Researcher: The target is the endoribonuclease YbeY from Acidobacteriota, with this sequence: MRAHDVQIKWERRPSSPAAAHLRYAVAGVLESLDSPPSEVHILVTDDQRIRELNRQYRQIDEATDVLSFPDGDELPDGRILLGQLVISRDMARVQADRAGHGEIRELEELTVHGVLHLMGYDHAQDHGEMDELELKLRRDVLR
The starting binder is a minibinder of 65 residues: MEEEITIADLFRWFRDGSSNIPLDEMTEEQWEKIVKRAEEKGPEQAAMARLLFQMWLESKKEQEQ

Predicted structure:
């Protein structure tokens, strides 16, 4: 039984192996950071949906690759609900092509990024600490 | 009903129906209560509850066509 749980919703049918990769990515990040037992929700959606969320939540009328919705509540089973990630599969496909790697790898990288935000890391307010940590986690977890 | 429907319950339900409440049996009144509770908790929870409600409404519309 895993200490951490990941619930993934796809607005389109998922590719078969992607869900397992995202679960492993979340678990790896949380284990590396010694998180207490936690739950993370991931909605994988499209540019139209995420653009509307970005407009409503952040007042930015643009598509983006990932949005994080921190929570922090304790669930009945004792896990902490870190919150939700919303990922645009459309943006992930474009970014994967530009980076020269597959879509699953890009979704994993966006998931690492999003989990760090759920845990309270923020690029705009630190001194590069999230960037360094994110690169380390990509090397250590996404292999 | 004394048990509150949470965003976590809904998220698990959207994925595979594993929550206690089947989506096709929910009412708009129940959803409005969920959104109101989420608004009381904070803007993150409110945004997510509204998203899930919108997705439910869209799903209901598609089934009626």
């Amino acid at each position: 039984m895993r200490a951490h749980d990941v619930q993934i919703k796809w607005e389109r049918r998922p590719s078969s192996p992607a869900a397992a990769h995202l679960r492993y990515a979340v678990a790896g990040v949380l284990e590396s950071l010694d998180s207490p037992p936690s739950e993370v929700h991931i909605l994988v959606t499209d540019d139209q949906r995420i653009r509307e969320l970005n407009r409503q939540y952040r007042q930015i009328d643009e598509a983006t690759d990932v949005l994080s919705f921190p929570d922090g509540d304790e669930l009945p089973d004792g896990r902490i609900l870190l919150g939700q990630l919303v990922i645009s599969r459309d943006m992930a496909r474009v970014q994967a092509d530009r980076a020269g790697h597959g879509e699953i790898r890009e979704l994993e990288e966006l998931t690492v990024h999003g989990v760090l935000h759920l845990m309270g890391y923020d690029h705009a307010q630190d001194h590069g600490e999230m960037d360094e940590l994110e690169l380390k986690l990509r090397r250590d977890v996404l292999r | 009903m004394e048990e509150e429907i949470t965003i976590a319950d809904l998220f698990r339900w959207f994925r595979d129906g594993s929550s206690n409440i089947p989506l096709d049996e929910m009412t708009e009144e129940q959803w409005e209560k969920i959104v109101k509770r989420a608004e009381e908790k904070g803007p993150e929870q409110a945004a997510m509850a509204r998203l899930l409600f919108q997705m439910w409404l869209e799903s209901k519309k598609e089934q009626e066509q």

Modeller: Every structure and outcome here is computed by a structure prediction model, and none has been tested by experiment.

Researcher: The first change is M55F, on the binder's helix 3. M55 lies against the target's E11 and L43. Is M55F predicted to make this a weaker binder of the target?

Modeller: No, predicted binding is about unchanged, so the starting design stays the current lead. F55 keeps E11 and L43 and adds the target's R49, but the binder's F11, R12 and L51 each lose a contact. Those losses may offset the gain.

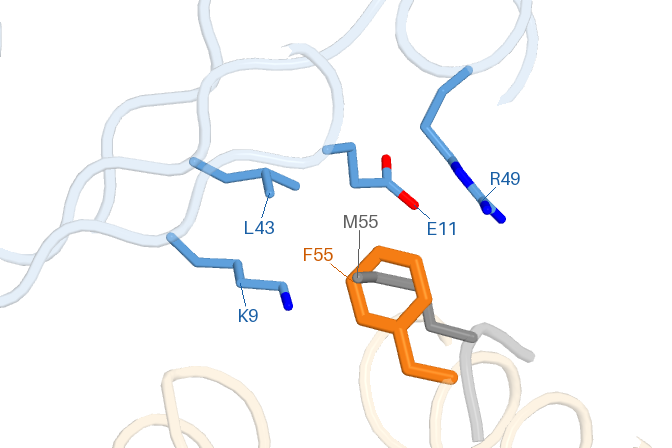
M55F, with the old side chain in gray, the new one in orange and the target's K9, E11, L43 and R49 in blue. Only one of the repeated predictions is pictured each time, with dashes for its possible hydrogen bonds; the text follows the consensus of the predictions, so the two can differ.

Researcher: Next is L51D, also on helix 3. L51 sits against the target's L43, R49 and L53. Up, down or flat: predicted binding after L51D?

Modeller: Down, and by a large margin, so the current lead stands. The model can't place the variant reliably, so there are no new contacts to read. The likely reason is that a charged aspartate is a poor replacement for a greasy leucine beside L43 and L53.

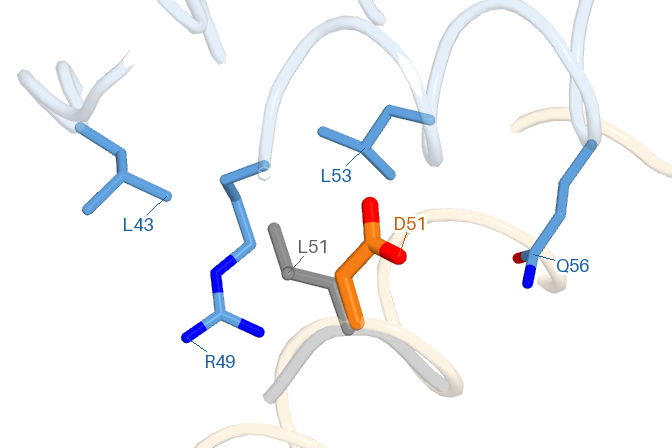
L51D, laid onto the earlier design's pose, with the target's L43, R49, L53 and Q56.

Researcher: Now two changes together, I7V + M48G. I7, on helix 1, only grazes the target's Q84, while M48, on helix 3, rests on F69 and Q84. What is your best estimate: does the pair strengthen, weaken or preserve binding?

Modeller: It weakens binding, by this estimate, and the current lead is kept. Again there is no dependable placement for either new residue. Glycine has no side chain to cover F69, which may matter more than trimming I7 to valine, but the step doesn't separate the two.

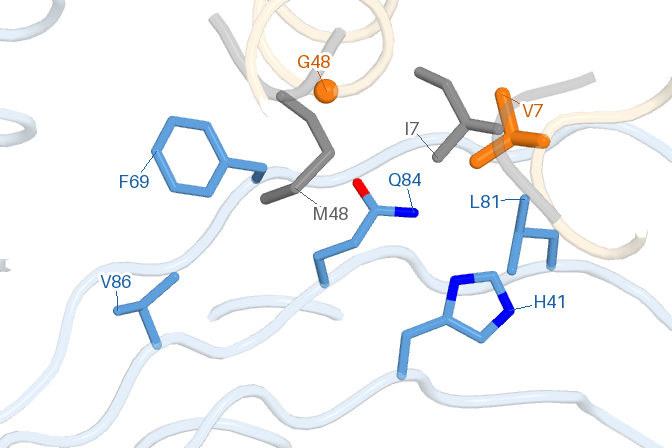
I7V and M48G, with the target's H41, F69, L81, Q84 and V86.

Researcher: The next step is F11W + R15Y + E44D. On helix 1, F11 touches the target's H41 and Q84, and R15 just brushes Q7 and K9. On helix 3, E44 hydrogen-bonds to Y57 and also lies against Y57 and F69. Which direction does predicted binding move?

Modeller: Upward, so this triple variant becomes the current lead. W11 now reaches Q7, K9, H41, I42, L43 and Q84, with a hydrogen bond to Q7. Y15 settles on Q7 and I8, and D44 trades Y57 for F69 and P70. The larger aromatic surface on helix 1 probably helps, though no single change can claim the gain.

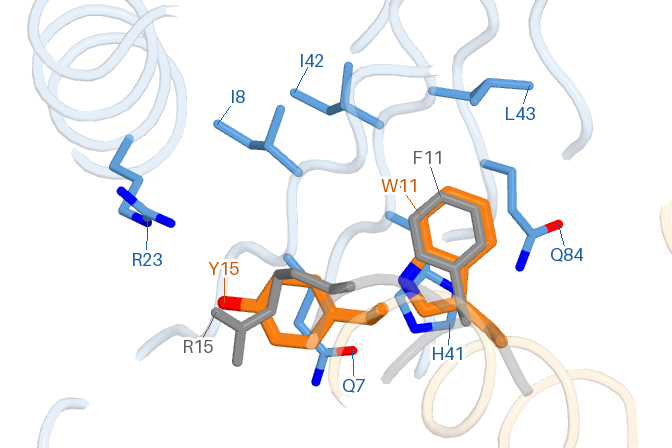
F11W and R15Y, with the target's Q7, I8, R23, H41, I42, L43 and Q84.

Researcher: From that lead, take W11I + D44M. W11 has the broad contacts you just listed, and D44 touches the target's F69 and P70. Is the pair predicted to make a weaker binder?

Modeller: Yes, much weaker, and the current lead stays. I11 keeps only H41 and Q84, while M44 touches Y57 and P70. The binder's Q45 also loses its hydrogen bonds to the backbone of P70 and D71. Isoleucine is smaller than tryptophan and can't hydrogen-bond through its side chain, a likely part of the loss, but M44 may contribute.

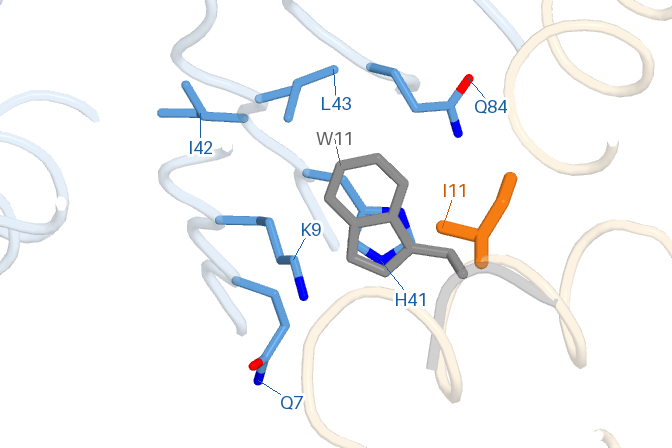
W11I, with the target's Q7, K9, H41, I42, L43 and Q84.

Researcher: Then W11F + Y15R + Q45R. W11 is as before, Y15 lies on the target's Q7 and I8, and Q45 touches D71 and hydrogen-bonds to the backbone of P70 and D71. Up, down or flat, by prediction?

Modeller: Down, so the current lead is unchanged. F11 covers the same residues as W11 but loses the hydrogen bond to Q7. R15 bonds to Q7, yet sits near the target's R23. R45 forms salt bridges with D71 and D73, while the binder's K41 gives up its own with D73. Like charges at R15 and R23 may cost something, but three changes at once leave the cause open.

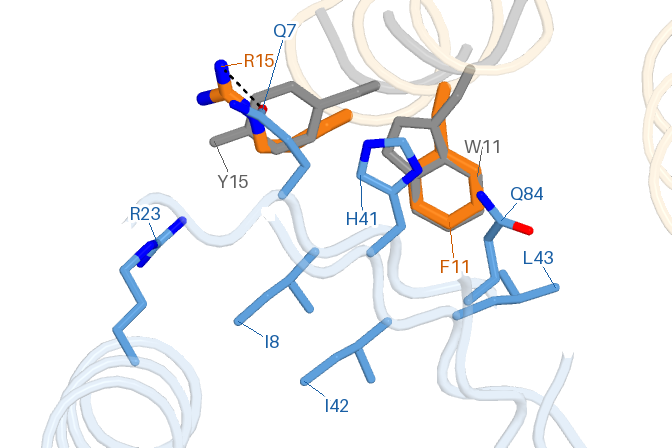
W11F and Y15R, with the target's Q7, I8, R23, H41, I42, L43 and Q84.

Researcher: How about W11L + A47I? W11 is still the tryptophan with the wide footprint, and A47, on helix 3, touches the target's Y57 and F69. Does your best estimate have this strengthening, weakening or preserving binding?

Modeller: Weakening it, by this estimate, and the current lead holds. L11 retains only Q84 from that footprint, while I47 touches the same two residues as alanine did. The shrunken contact at 11 is the more visible loss, but the bulkier residue at 47 could also play a part.

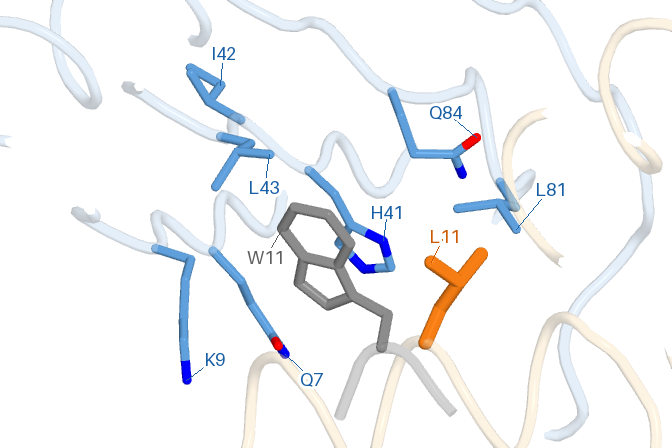
W11L, with the target's Q7, K9, H41, I42, L43, L81 and Q84.

Researcher: A single change next: A8L, on helix 1. A8 makes only light contact with the target's H41, L75 and L81. Which way is binding predicted to go?

Modeller: Downward, and the current lead stays in place. L8 still makes only light contact, now with E39, H41 and L75, and the binder's Q45 loses its contacts with D71. The extra bulk may be hard to fit, but the contacts don't really explain the result.

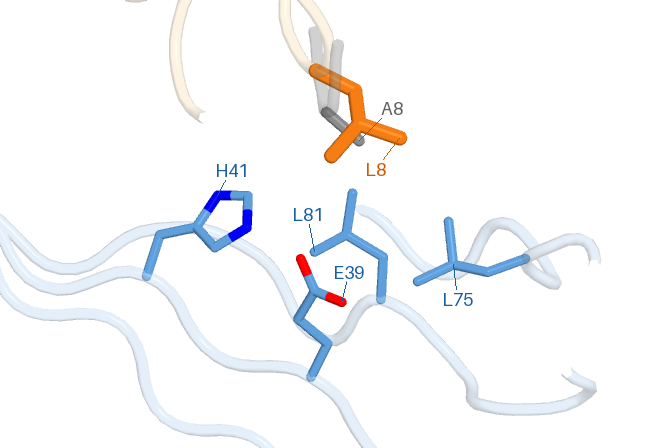
A8L, with the target's E39, H41, L75 and L81.

Researcher: Now I7H + R12Q + Q54Y. I7 grazes the target's Q84, R12 forms a salt bridge with E39, and Q54, on helix 3, hydrogen-bonds to E52. Is this trio predicted to bind more weakly?

Modeller: Yes, far more weakly, so the current lead is retained. H7 gains a hydrogen bond to D71, but Q12 only skims Q7 and Y54 has no lasting contact. Glutamine is uncharged and can't replace arginine's salt bridge with E39, a plausible share of the loss. The three effects can't be untangled.

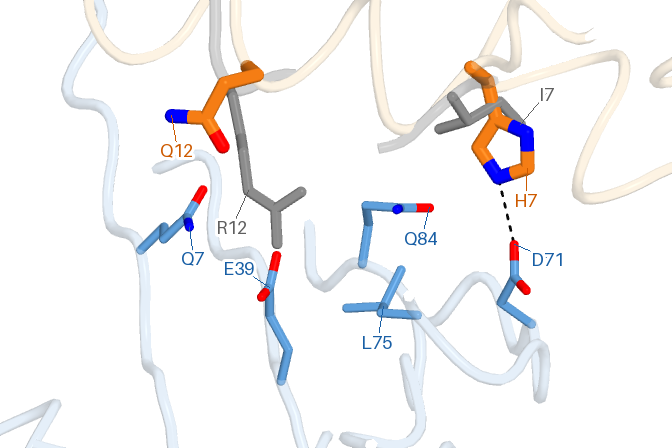
I7H and R12Q, with the target's Q7, E39, D71, L75 and Q84.

Researcher: Another single change, L52Y on helix 3. L52 has no lasting contact with the target. Up, down or flat: predicted binding after L52Y?

Modeller: Up, and the variant becomes the current lead. Y52 hydrogen-bonds to the target's Q84. Elsewhere, the binder's I7 now rests on Q84 and F14 on K9 and L43, while K41 loses its salt bridge with D73. A polar aromatic residue probably suits Q84 better than leucine, which can't form that bond.

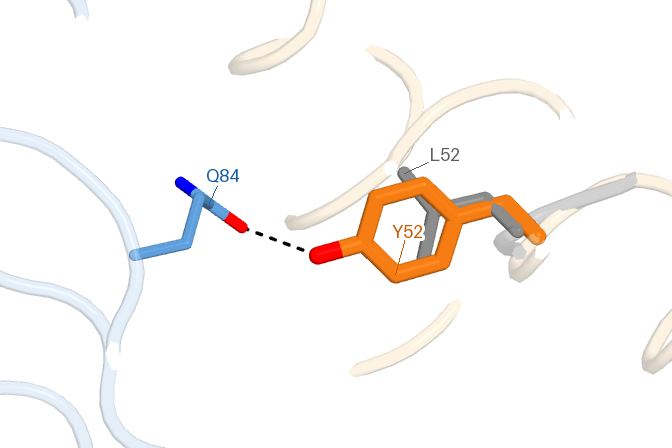
L52Y, with the target's Q84.

Researcher: Back to helix 1 with W11F alone. In this lead, W11 touches the target's Q7, K9, H41 and I42 and hydrogen-bonds to Q7. Your best estimate: stronger, weaker or preserved?

Modeller: Weaker, by this estimate, and by a wide margin, so the current lead remains. F11 holds on to H41 alone. Phenylalanine is also aromatic, but it is smaller and has no side-chain group to hydrogen-bond with Q7, which likely accounts for much of the drop. This time no other change shares the blame.

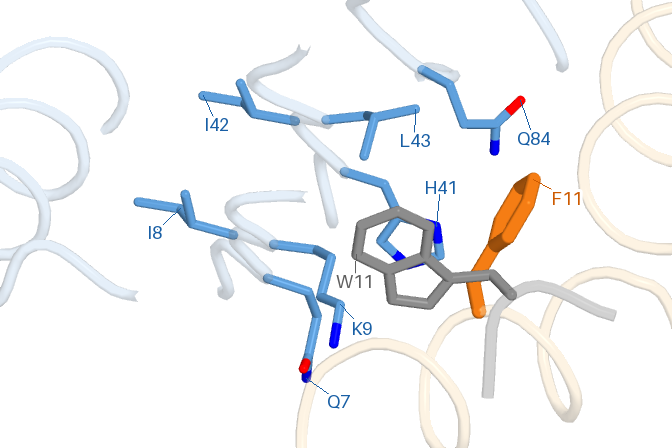
W11F, with the target's Q7, I8, K9, H41, I42, L43 and Q84.

Researcher: Next, F14E, also on helix 1. F14 lies on the target's K9 and L43. In which direction does predicted binding move?

Modeller: Sharply downward, so the current lead is kept. E14 scarcely reaches K9 and loses L43, and the neighboring Y15 drops its backbone hydrogen bond to K9. Opposite charges might suggest a good match with K9, but glutamate probably can't make up for the lost greasy contact with L43.

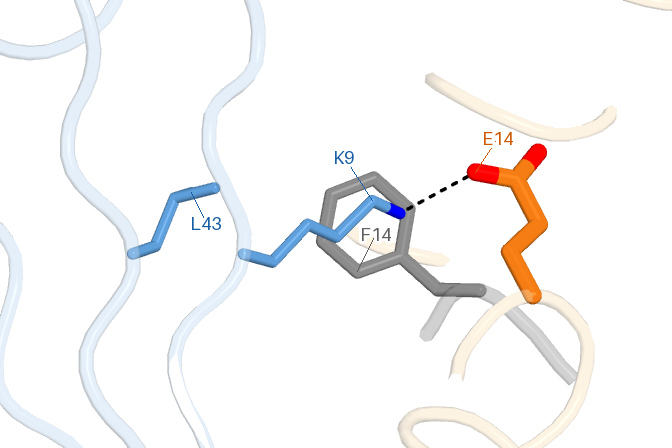
F14E, with the target's K9 and L43.

Researcher: Then F14Y + M55F. F14 touches the target's K9 and L43, and M55 in this lead touches R49. Does the pair make a weaker binder, by prediction?

Modeller: No, a stronger one, and it takes over as the current lead. Y14 keeps both K9 and L43, while F55 covers E11, L43 and R49. The broader contact at 55 may help. M55F alone made no real difference in the starting design, though, and F14Y has not been tried alone, so the credit stays shared.

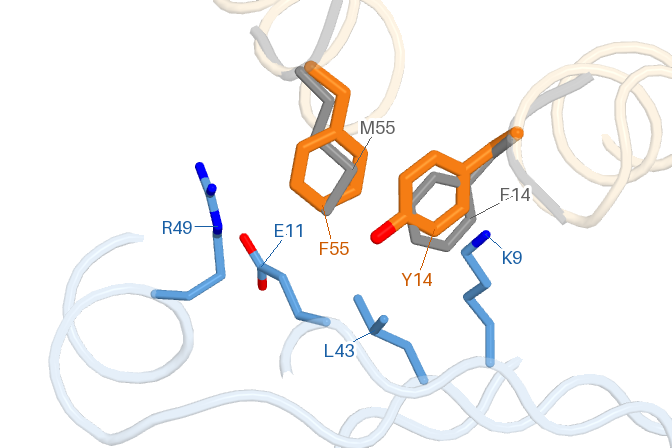
F14Y and M55F, with the target's K9, E11, L43 and R49.

Researcher: From there, Y15L. Y15 touches the target's Q7, I8 and K9, and its backbone hydrogen-bonds to K9. Up, down or flat, as predicted?

Modeller: Flat, or close to it, so the current lead is not replaced. L15 keeps Q7, K9 and the backbone hydrogen bond, and W11 picks up I8. A greasy side chain of fair size seems to be enough here, with or without an aromatic ring.

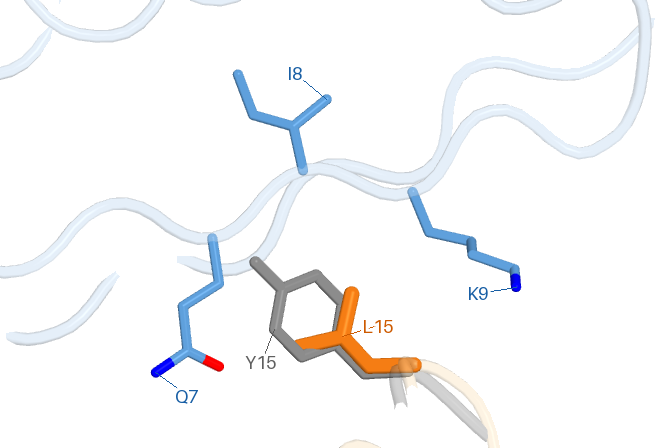
Y15L, with the target's Q7, I8 and K9.

Researcher: Now W11N + Y14R + M48V. W11 has its contacts around the target's Q7 and H41, Y14 touches K9 and L43, and M48 touches F69, Q84 and V86. Would you estimate strengthened, weakened or preserved binding?

Modeller: Weakened, by this estimate, and heavily; the current lead stays. The model gives no trustworthy placement for any of the three. Losing two aromatic residues from helix 1 is a likely cause, but the step can't apportion the damage.

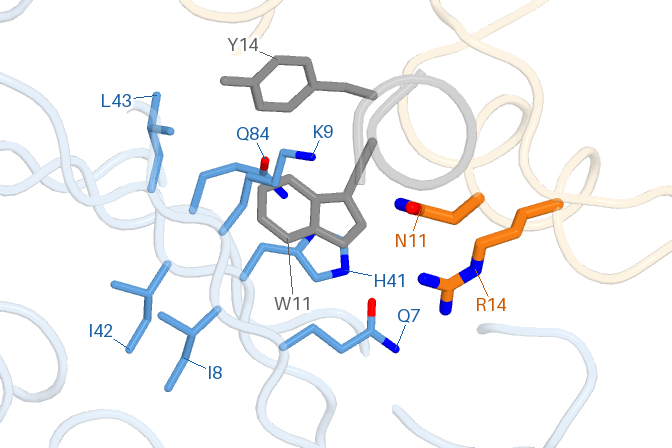
W11N and Y14R, laid onto the earlier design's pose, with the target's Q7, I8, K9, H41, I42, L43 and Q84.

Researcher: On helix 3, A47F + R50K + L51I. A47 touches the target's Y57 and F69, R50 barely meets Q56, and L51 lies against R49 and L53. Which direction is predicted?

Modeller: Downward, by a large step, and the current lead holds. F47 actually gains contacts, reaching L53, Y57, R58 and F69, and K50 touches Y57. I51 keeps L53 but loses R49. Phenylalanine may be too bulky for position 47, though the contacts alone don't show why the result is so poor.

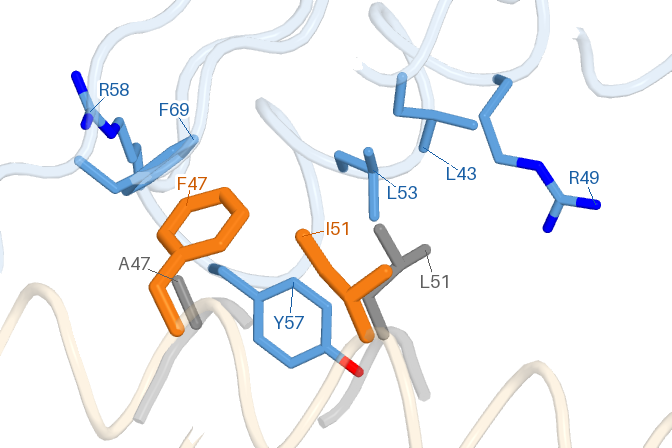
A47F and L51I, with the target's L43, R49, L53, Y57, R58 and F69.

Researcher: Next is Y14R + R50A. Y14 touches the target's K9 and L43, and R50 barely meets Q56. Is the binder predicted to be weaker?

Modeller: Yes, far weaker, so the current lead is unchanged. R14 has no stable contact, and Y15 loses Q7, I8 and its backbone hydrogen bond to K9. A50 only brushes Y57. Arginine and K9 are both positively charged, so repulsion is a reasonable guess, with some doubt left by the change at 50.

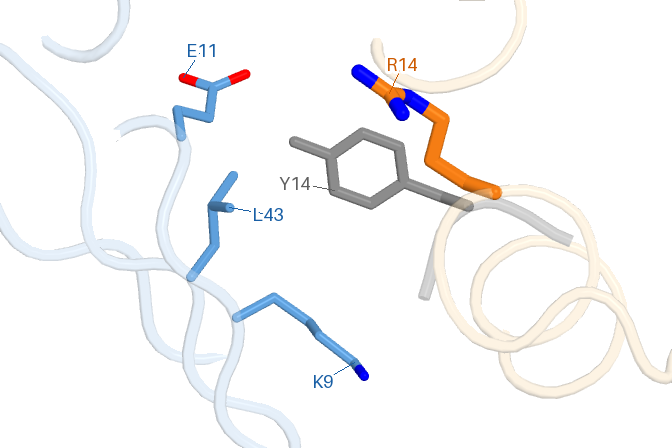
Y14R, with the target's K9, E11 and L43.

Researcher: And W11F + Y15F? W11 touches the target's Q7, K9, H41 and I42 and hydrogen-bonds to Q7, while Y15 touches Q7, I8 and K9 and has its backbone hydrogen bond to K9. Up, down or flat?

Modeller: Down, and steeply, by prediction; the current lead stays. F11 keeps Q7, K9 and H41 but not the hydrogen bond. F15 keeps I8 and K9 but loses Q7 and the backbone bond. The loss of W11's hydrogen bond is again a likely factor, in line with W11F alone, though Y15F may add to it.

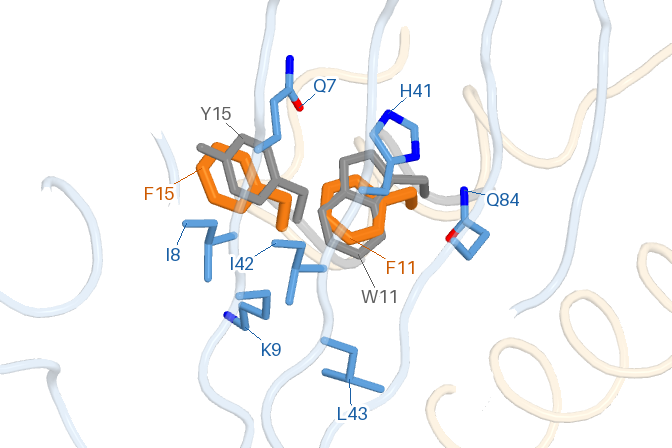
W11F and Y15F, with the target's Q7, I8, K9, H41, I42, L43 and Q84.

Researcher: Which design ends up best?

Modeller: The lead from the F14Y + M55F step, predicted to bind far better than the start. It carries F11W, F14Y, R15Y, E44D, L52Y and M55F, and its sequence is: MEEEITIADLWRWYYDGSSNIPLDEMTEEQWEKIVKRAEEKGPDQAAMARLYFQFWLESKKEQEQ

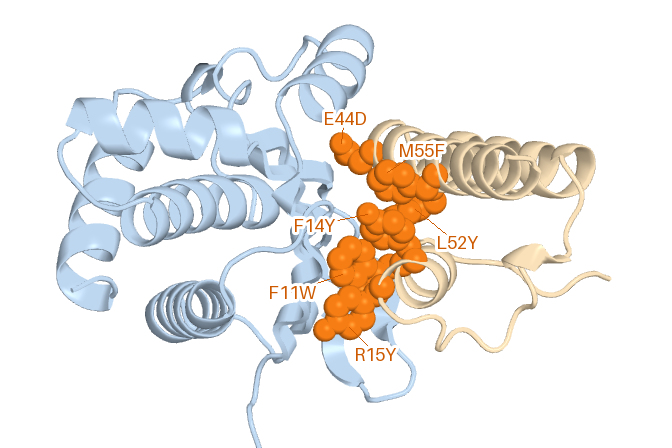
The whole final complex, with the target in pale blue, the binder in pale orange and the side chains that differ from the start as orange spheres.

Researcher: So what does this target want from a binder?

Modeller: On helix 1, the predictions favor tryptophan at 11, where it spans the target's Q7, K9, H41 and I42 and hydrogen-bonds to Q7. Every replacement tried there lowers predicted binding, and phenylalanine does so even alone. Position 14 favors an aromatic residue over K9 and L43. Glutamate fails there by itself, and arginine fails in both combinations that include it. Position 15 accepts tyrosine or leucine, while arginine there is less certain because it was only tested alongside other changes. Position 8 favors staying small.

On helix 3, leucine at 51 suits the greasy patch by L43 and L53, and aspartate there is strongly disfavored. Tyrosine at 52 earns its place through Q84. At 55, methionine and phenylalanine both serve. M48 covers F69, Q84 and V86, and smaller residues there appear only in losing combinations. The same doubt applies to bulkier residues at 47, where alanine looks the safer choice.

Charge works best when paired: R12 with the target's E39, K41 with D73 and E58 with R49. Only R12 of these was changed, and in company, so its importance is suggested, not isolated. Overall, the predictions favor broad aromatic and greasy cover with a few well-placed polar contacts, and they warn against putting charge into the greasy center or trimming the tryptophan.